The target is an M67 family metallopeptidase from the FCB group of bacteria, possibly one domain of a larger protein. Its binding site spans helices, loops and strands, and mixes charged residues with methionines and aromatic rings.

Target sequence: MAARSRGVEMFDKAIWNAMFVHAQREYPAECCGIVTEDASGVQTIHPCENIQDKLHAADPETHPRTSRTAYRMNDMHVMKIQSEAEQAGGRIVAIYHSHIDVDAYFSQEDQDAATFFGEPTYPGVVYPIIPVKNARVDVGGEKVFQWRDSSSKFEEVEIR

Starting binder, a nanobody (VHH): EVQLVESGGGLVQPGGSLRLSCAASGFTFSKREMSWVRQAPGKGLEWVATIASDGSLTDYVDSVKGRFTISRDNAKKSLYLQMNSLRAEDTAVYYCAKRYPAGAPKGLDYRGQGTLVTVSS

Modelled complex:
């Protein structure tokens, strides 16, 4: 199928702008969140708390990184978002986060956390990464990563 | 080599109880957050409960709160799930899992083969 309705635009402009606003607001912490899409194709952004600083404070040996270089959502909150979306006939379509003062890239840690024994934890879900540099979103520097069966890893995909 | 071996599953009537166990080896169990996850027939993976490395903090999916209790024994390198007031909807293969400390949701570092729980009249 040559479906062109969203072939060059993954998200509505308003959804991208909301990711940017969230990333800007949380600087110098990484932001994170979820985008869902209902049965009609309507997208909703769900900004989530980055709990990494709380985890670091509680157990710095297990969680040596802070929100400046890592993110962690509350897994049960994410499951609630997913369940509510599925009950409405939709699904999660994106799991986004920001990078602080560095370019967007999908690290080995990102790869590992998004994979479940050689398979993507969320098949078909994309991972937008929003760089924020010098307290400003680096517009045009955002990248999106998606699982590729052929290489068995997440690779950058074209936004347009 | 990391190994997680689940046991304690079986057939039980609604309202019954089961206690699942998970024997861990090949990593420092006492320093890892652990979780129970389940997969019902034809469904995706559902995160059930999580427990901090020292046992001080637990969290549960709403559908099991008040009925399930996650616990751990770090000396025995074992994780447990006490399941009470079981319902047909709890029918699933249950896995214990080692959680990555950061990154994407449901970031599982490893899981075992699972143990089947069937709740049926």
């Amino acid at each position: 199928m040559a479906a062109r309705s969203r072939g060059v635009e993954m998200f509505d402009k308003a959804i991208w702008n909301a990711m940017f606003v969230h990333a800007q607001r949380e600087y110098p912490a990484e932001c994170c969140g979820i985008v869902t899409e209902d049965a009609s194709g309507v997208q909703t952004i769900h900004p989530c708390e980055n709990i990494q600083d709380k985890l670091h404070a509680a157990d710095p040996e297990t969680h040596p990184r802070t929100s400046r270089t890592a993110y962690r959502m509350n897994d049960m909150h994410v499951m609630k978002i997913q369940s509510e979306a599925e009950q409405a006939g939709g699904r999660i379509v994106a799991i986004y986060h920001s990078h602080i003062d560095v370019d967007a890239y999908f690290s080995q840690e990102d790869q590992d956390a998004a994979t479940f024994f050689g398979e993507p934890t969320y098949p078909g879900v994309v991972y937008p990464i929003i760089p924020v540099k010098n307290a400003r979103v680096d517009v045009g520097g955002e990248k999106v990563f998606q699982w590729r069966d052929s290489s068995s890893k997440f690779e950058e995909v074209e936004i347009r | 080599e990391v190994q997680l071996v689940e046991s304690g599953g079986g057939l039980v009537q609604p309202g019954g109880s089961l206690r699942l166990s998970c024997a861990a080896s090949g990593f420092t169990f006492s320093k890892r957050e652990m979780s129970w996850v389940r997969q019902a027939p034809g469904k995706g993976l559902e995160w059930v409960a999580t427990i901090a490395s020292d046992g001080s903090l637990t969290d549960y999916v709403d559908s099991v709160k008040g009925r399930f209790t996650i616990s751990r024994d770090n000396a025995k390198k074992s994780l447990y799930l006490q399941m009470n007031s079981l319902r047909a909807e709890d029918t699933a293969v249950y896995y214990c899992a080692k959680r990555y400390p950061a990154g994407a949701p449901k970031g599982l570092d490893y899981r075992g083969q699972g143990t089947l729980v069937t709740v049926s009249s």

All structures and binding outcomes here are predicted by computation, and none is measured. Numbering runs sequentially along each chain, following no antibody scheme. Each step makes replacements in the template, meaning the best design so far.

## Step 1: A52L+A102Y

After A52L+A102Y, does binding go down? No, predicted binding goes up, and this variant becomes the template. In CDR2, Ala52 has no steady contact, whereas Leu52 lies against target Asp75, Met76 and Met79. In CDR3, Ala102 only grazes the surface, whereas Tyr102 rests on target Gln52, Arg65 and Ala70. The pose shifts, bringing binder Leu57 onto target Met76. Both larger side chains plausibly fill empty space, but their effects cannot be separated.

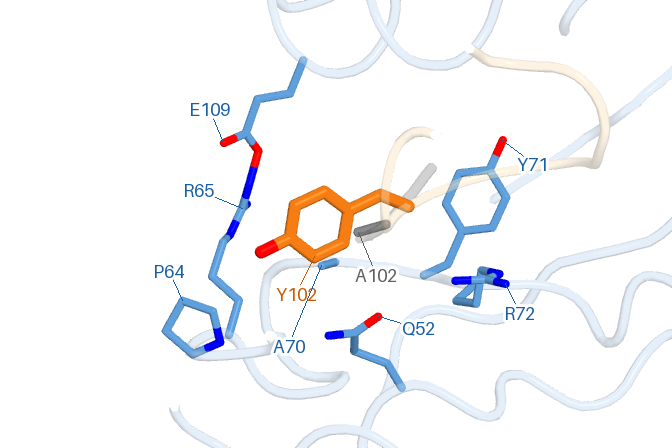
A102Y, with the old side chain gray, the new one orange, and target residues including Gln52, Arg65 and Ala70 blue. Here and below, any dashes link polar atoms that lie close in one sampled model; only those that persist from model to model count as bonds in the text.

## Step 2: R99D

What does R99D do to binding? It greatly weakens predicted binding. Binder Arg99 forms a salt bridge with target Asp75 and leans on target Arg72 despite their like charges. The variant has no reliable pose, but aspartate would presumably lose that bridge and repel Asp75.

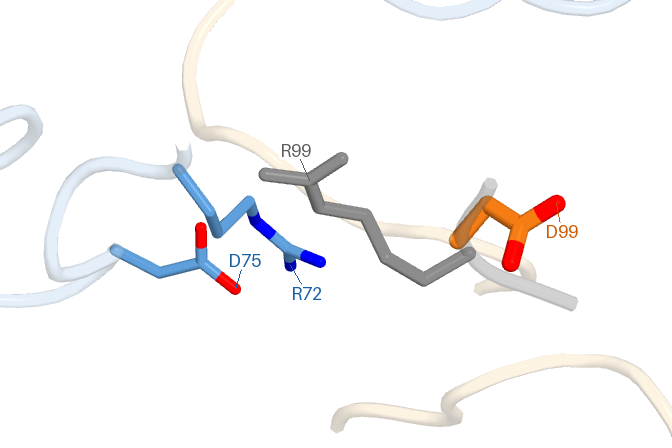
R99D beside target Arg72 and Asp75.

## Step 3: G107I

What does G107I do to the strength of the complex? It weakens the modelled complex sharply. Binder Gly107 skims target Ala113, Thr115 and Thr121. Isoleucine reaches target Phe116, but binder Trp47, Leu57 and Ala97 lose their respective contacts with target Phe116, Met79 and Phe117. A branched side chain may disturb how the loop sits.

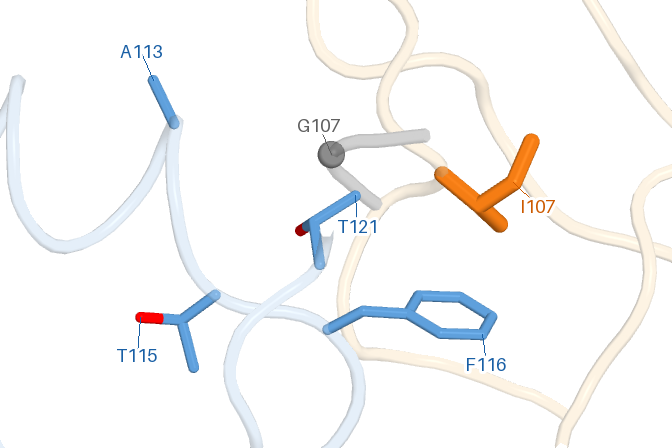
G107I among target Ala113, Thr115, Phe116 and Thr121.

## Step 4: Y100R+L108I

True or false: Y100R+L108I would outperform the template. False, it is predicted to underperform. Binder Arg100 keeps the tyrosine's packing against target Asp112 and Ala113 and adds hydrogen bonds. Binder Ile108 still meets target Phe116, but lacks leucine's contact with Phe117 and its backbone hydrogen bond to Thr115. These losses may outweigh the gains, though either replacement could be responsible.

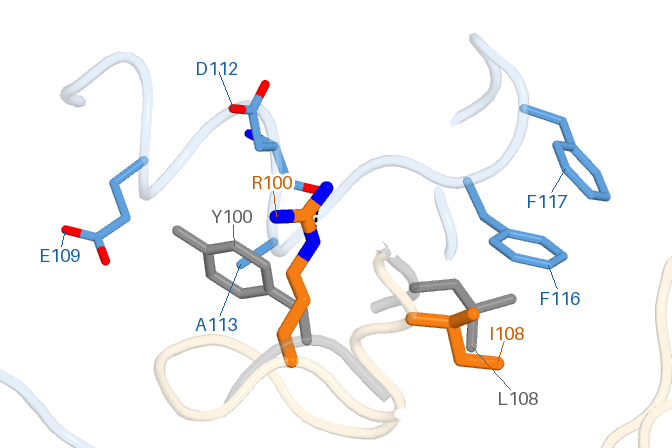
Y100R+L108I with target Asp112, Ala113, Phe116 and Phe117.

## Step 5: D109W

Should D109W be avoided? Yes, computed binding drops steeply, and no dependable pose emerges. Binder Asp109 only brushes target Phe117, so its contacts do not explain the loss.

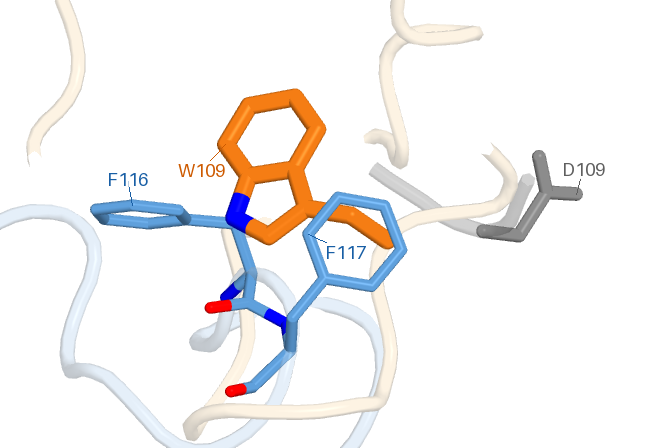
D109W laid onto the template's pose, near target Phe116 and Phe117.

## Step 6: R99G+Y102I

Is R99G+Y102I harmful or helpful? Very harmful, according to the prediction, which cannot place the binder with confidence. Glycine removes the side chain that pairs with target Asp75, and isoleucine removes the ring resting on target Gln52, Arg65 and Ala70. Either loss could matter.

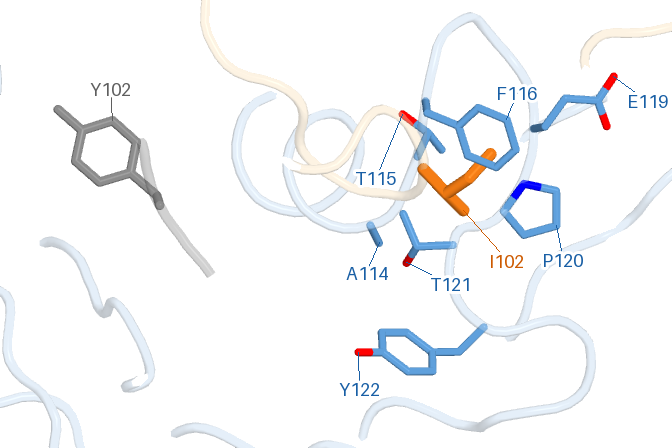
Y102I laid onto the template's pose, with target Phe116, Thr121 and Tyr122.

## Step 7: G103W

After G103W, does binding go down? Yes, it is expected to fall a long way, and the pose becomes uncertain. Binder Gly103 makes backbone-to-backbone hydrogen bonds with target Tyr71 and Met73. So close an approach probably leaves no room for tryptophan.

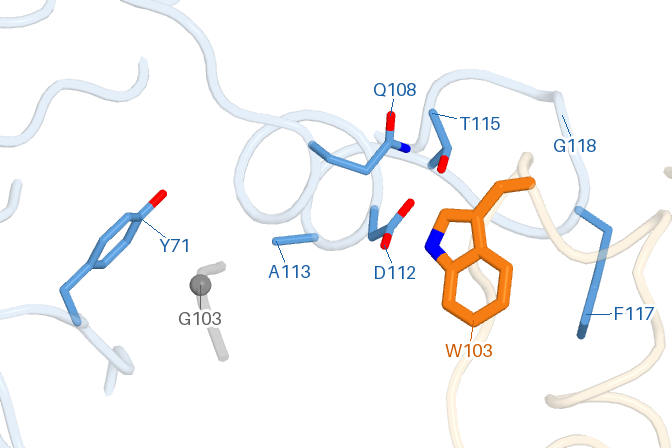
G103W laid onto the template's pose, with target Tyr71, Asp112 and Ala113.

## Step 8: L52N+Y100N

What does L52N+Y100N do to binding? It weakens modelled binding severely. Binder Asn52 gives up leucine's contacts with target Asp75, Met76 and Met79, while binder Asn100 keeps target Ala113 but loses Asp112. Small polar amides seem poor substitutes for these larger packing surfaces, although neither is tested alone.

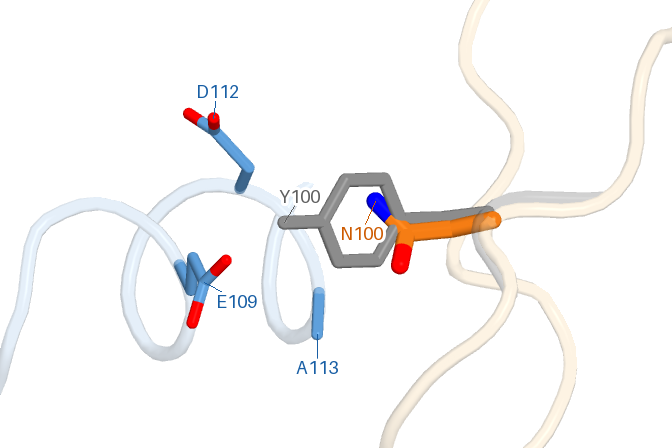
Y100N beside target Glu109, Asp112 and Ala113.

## Step 9: A104F+K106N

What does A104F+K106N do to the strength of the complex? The predicted complex is much weaker and has no trustworthy pose. In the template, Ala104 touches target Ile95, and Lys106 lies along target Thr121. Asparagine may be too short to stand in for lysine, or phenylalanine may fit badly in this version of the loop.

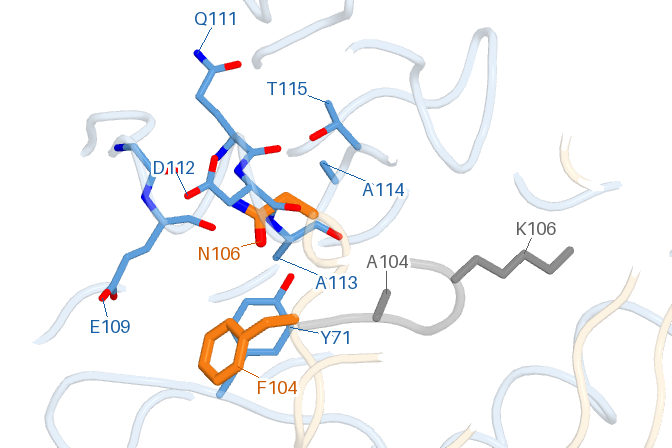
A104F+K106N laid onto the template's pose, with target Tyr71, Ala113 and Ala114.

## Step 10: A104Y+P105Y

True or false: A104Y+P105Y would outperform the template. True, it is predicted to bind better, and both replacements are carried forward. Binder Tyr104 keeps alanine's contact with target Ile95 and extends to Thr121, Tyr122 and Tyr127, hydrogen bonding with Thr121 and Tyr127. Binder Tyr105 keeps proline's contacts with target Asp75 and Val78, adding Met79 and a backbone hydrogen bond to Asp75. Tyrosine appears to suit this mix of nonpolar surface and polar partners.

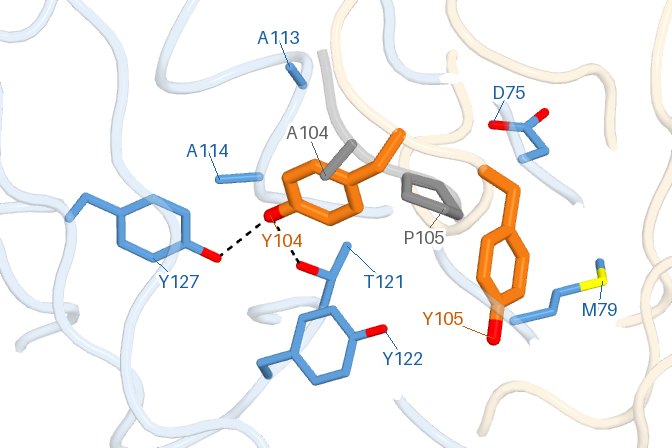
A104Y+P105Y with target Asp75, Met79, Thr121, Tyr122 and Tyr127.

## Step 11: Y105P

Should Y105P be avoided? Yes, predicted binding drops heavily. The restored proline touches target Met73, Val78, Ile95 and Tyr122, but lacks tyrosine's contacts with Asp75 and Met79. Binder Tyr104 also loses its hydrogen bond to target Thr121. This single reversal isolates the value of binder Tyr105, which may also help position its neighbour.

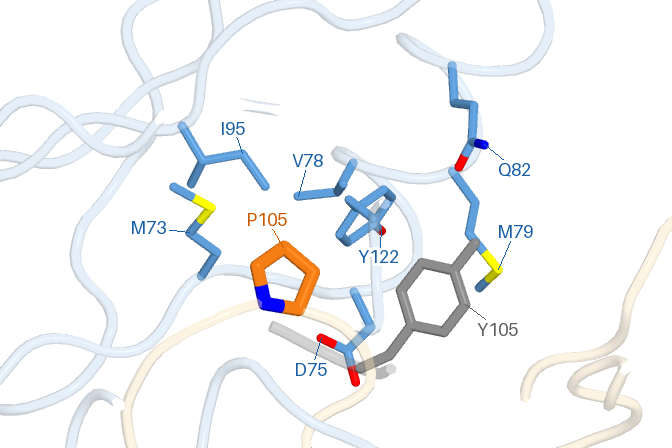
Y105P among target Met73, Asp75, Val78 and Met79.

## Step 12: L57H+L108R

Is L57H+L108R harmful or helpful? Apparently very harmful, with much poorer computed binding and no reliable pose. Binder Leu57 covers target Met76 and Met79, and binder Leu108 covers target Phe116 and Phe117. Polar or charged replacements probably suit these oily patches poorly, though the share of each is unknown.

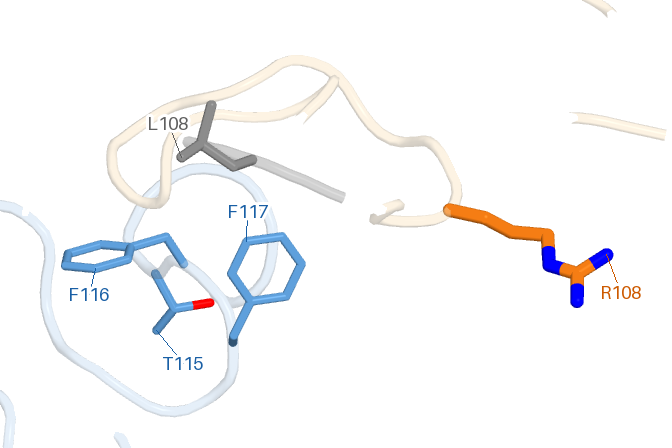
L108R laid onto the template's pose, near target Thr115, Phe116 and Phe117.

## Step 13: R99Y

After R99Y, does binding go down? Yes, predicted binding falls sharply, and the binder finds no convincing placement. Tyrosine might lean on target Arg72 as arginine does, but it cannot form the salt bridge with target Asp75. Alongside the aspartate and glycine variants, this suggests that binder position 99 needs a long, positive side chain.

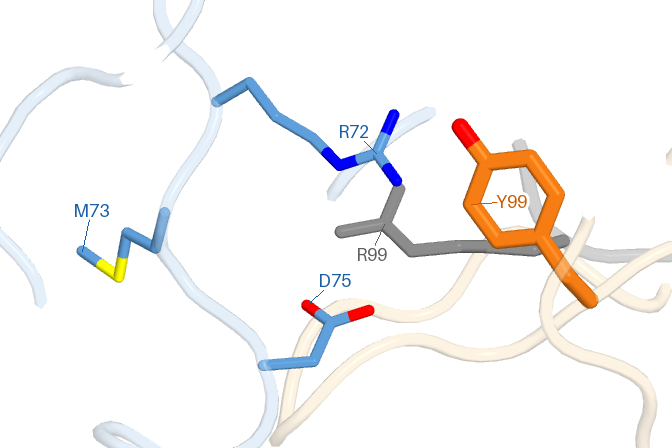
R99Y laid onto the template's pose, near target Arg72, Met73 and Asp75.

## Step 14: K106G

What does K106G do to binding? It greatly weakens expected binding and leaves the pose in doubt. Binder Lys106 lies against target Thr121 and Tyr122 without a salt bridge. Glycine removes that packing surface and may loosen the loop. A need for length would also fit the asparagine variant in step 9.

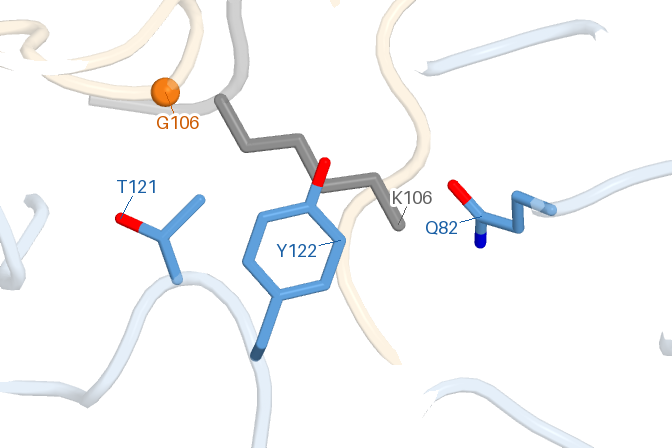
K106G beside target Gln82, Thr121 and Tyr122.

## Step 15: R32Q

What does R32Q do to the strength of the complex? It strengthens the modelled complex and joins the template. In CDR1, Arg32 sits near the similarly positive target Arg72. Glutamine makes no lasting target contact, so the benefit probably comes from relieving repulsion. Binder Glu33 also gains a contact with target Asp75.

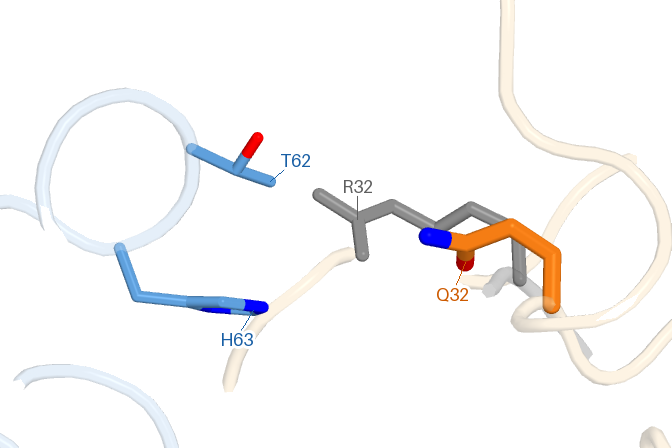
R32Q with target Thr62 and His63.

## Step 16: Y105P+L108D

True or false: Y105P+L108D would outperform the template. False, it is predicted to fall far short, with no dependable pose. Binder Tyr105 contacts target Asp75, Val78, Met79 and Gln82, and proline there is already costly in step 11. Aspartate in place of binder Leu108 would also put a charge against target Phe116 and Phe117, a plausible further penalty.

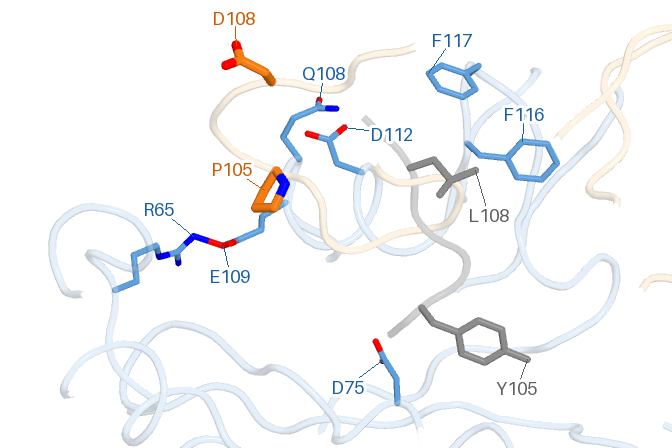
Y105P+L108D laid onto the template's pose, with target Asp75, Phe116 and Phe117.

## The best design and what the target wants

The best design in the series comes from step 15. It carries R32Q+A52L+A102Y+A104Y+P105Y and is predicted to bind far better than the start, with a confidently modelled interface.

Final sequence: EVQLVESGGGLVQPGGSLRLSCAASGFTFSKQEMSWVRQAPGKGLEWVATILSDGSLTDYVDSVKGRFTISRDNAKKSLYLQMNSLRAEDTAVYYCAKRYPYGYYKGLDYRGQGTLVTVSS

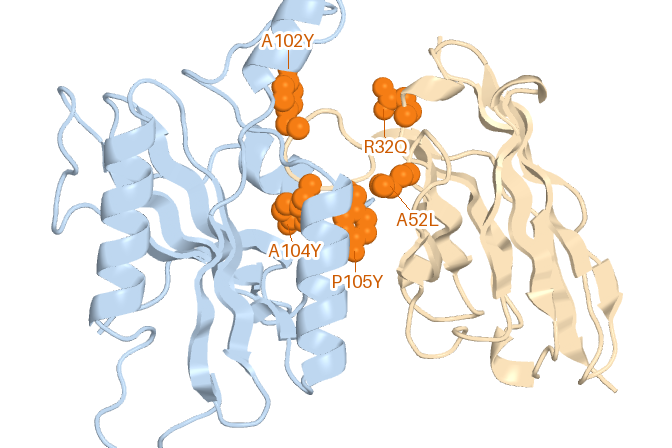
The whole final complex, with the target pale blue, the binder pale orange, and side chains that differ from the start as orange spheres.

The predictions favor a binder whose CDR3 carries most of the interface. That loop offers Arg99 to target Asp75, tyrosines at 100, 102, 104 and 105 for broad packing, and a long side chain at 106 against target Thr121 and Tyr122. Among those tyrosines, only Tyr105 is tested alone. Glycine is preferred at binder position 103, where the backbones meet, and at 107.

They also favor nonpolar cover for two target patches: binder Leu52 and Leu57 over Met76 and Met79, and binder Leu108, helped by framework residues, over Phe116 and Phe117. Support for these leucines comes from paired replacements. Near target Arg72, neutral glutamine is preferred to arginine at binder position 32.

In the binder, the predictions argue against bulk at 103 or 107, tryptophan at 109, proline at 105 beside Tyr104, loss of Arg99 or Lys106, and polar or charged replacements for the interface leucines.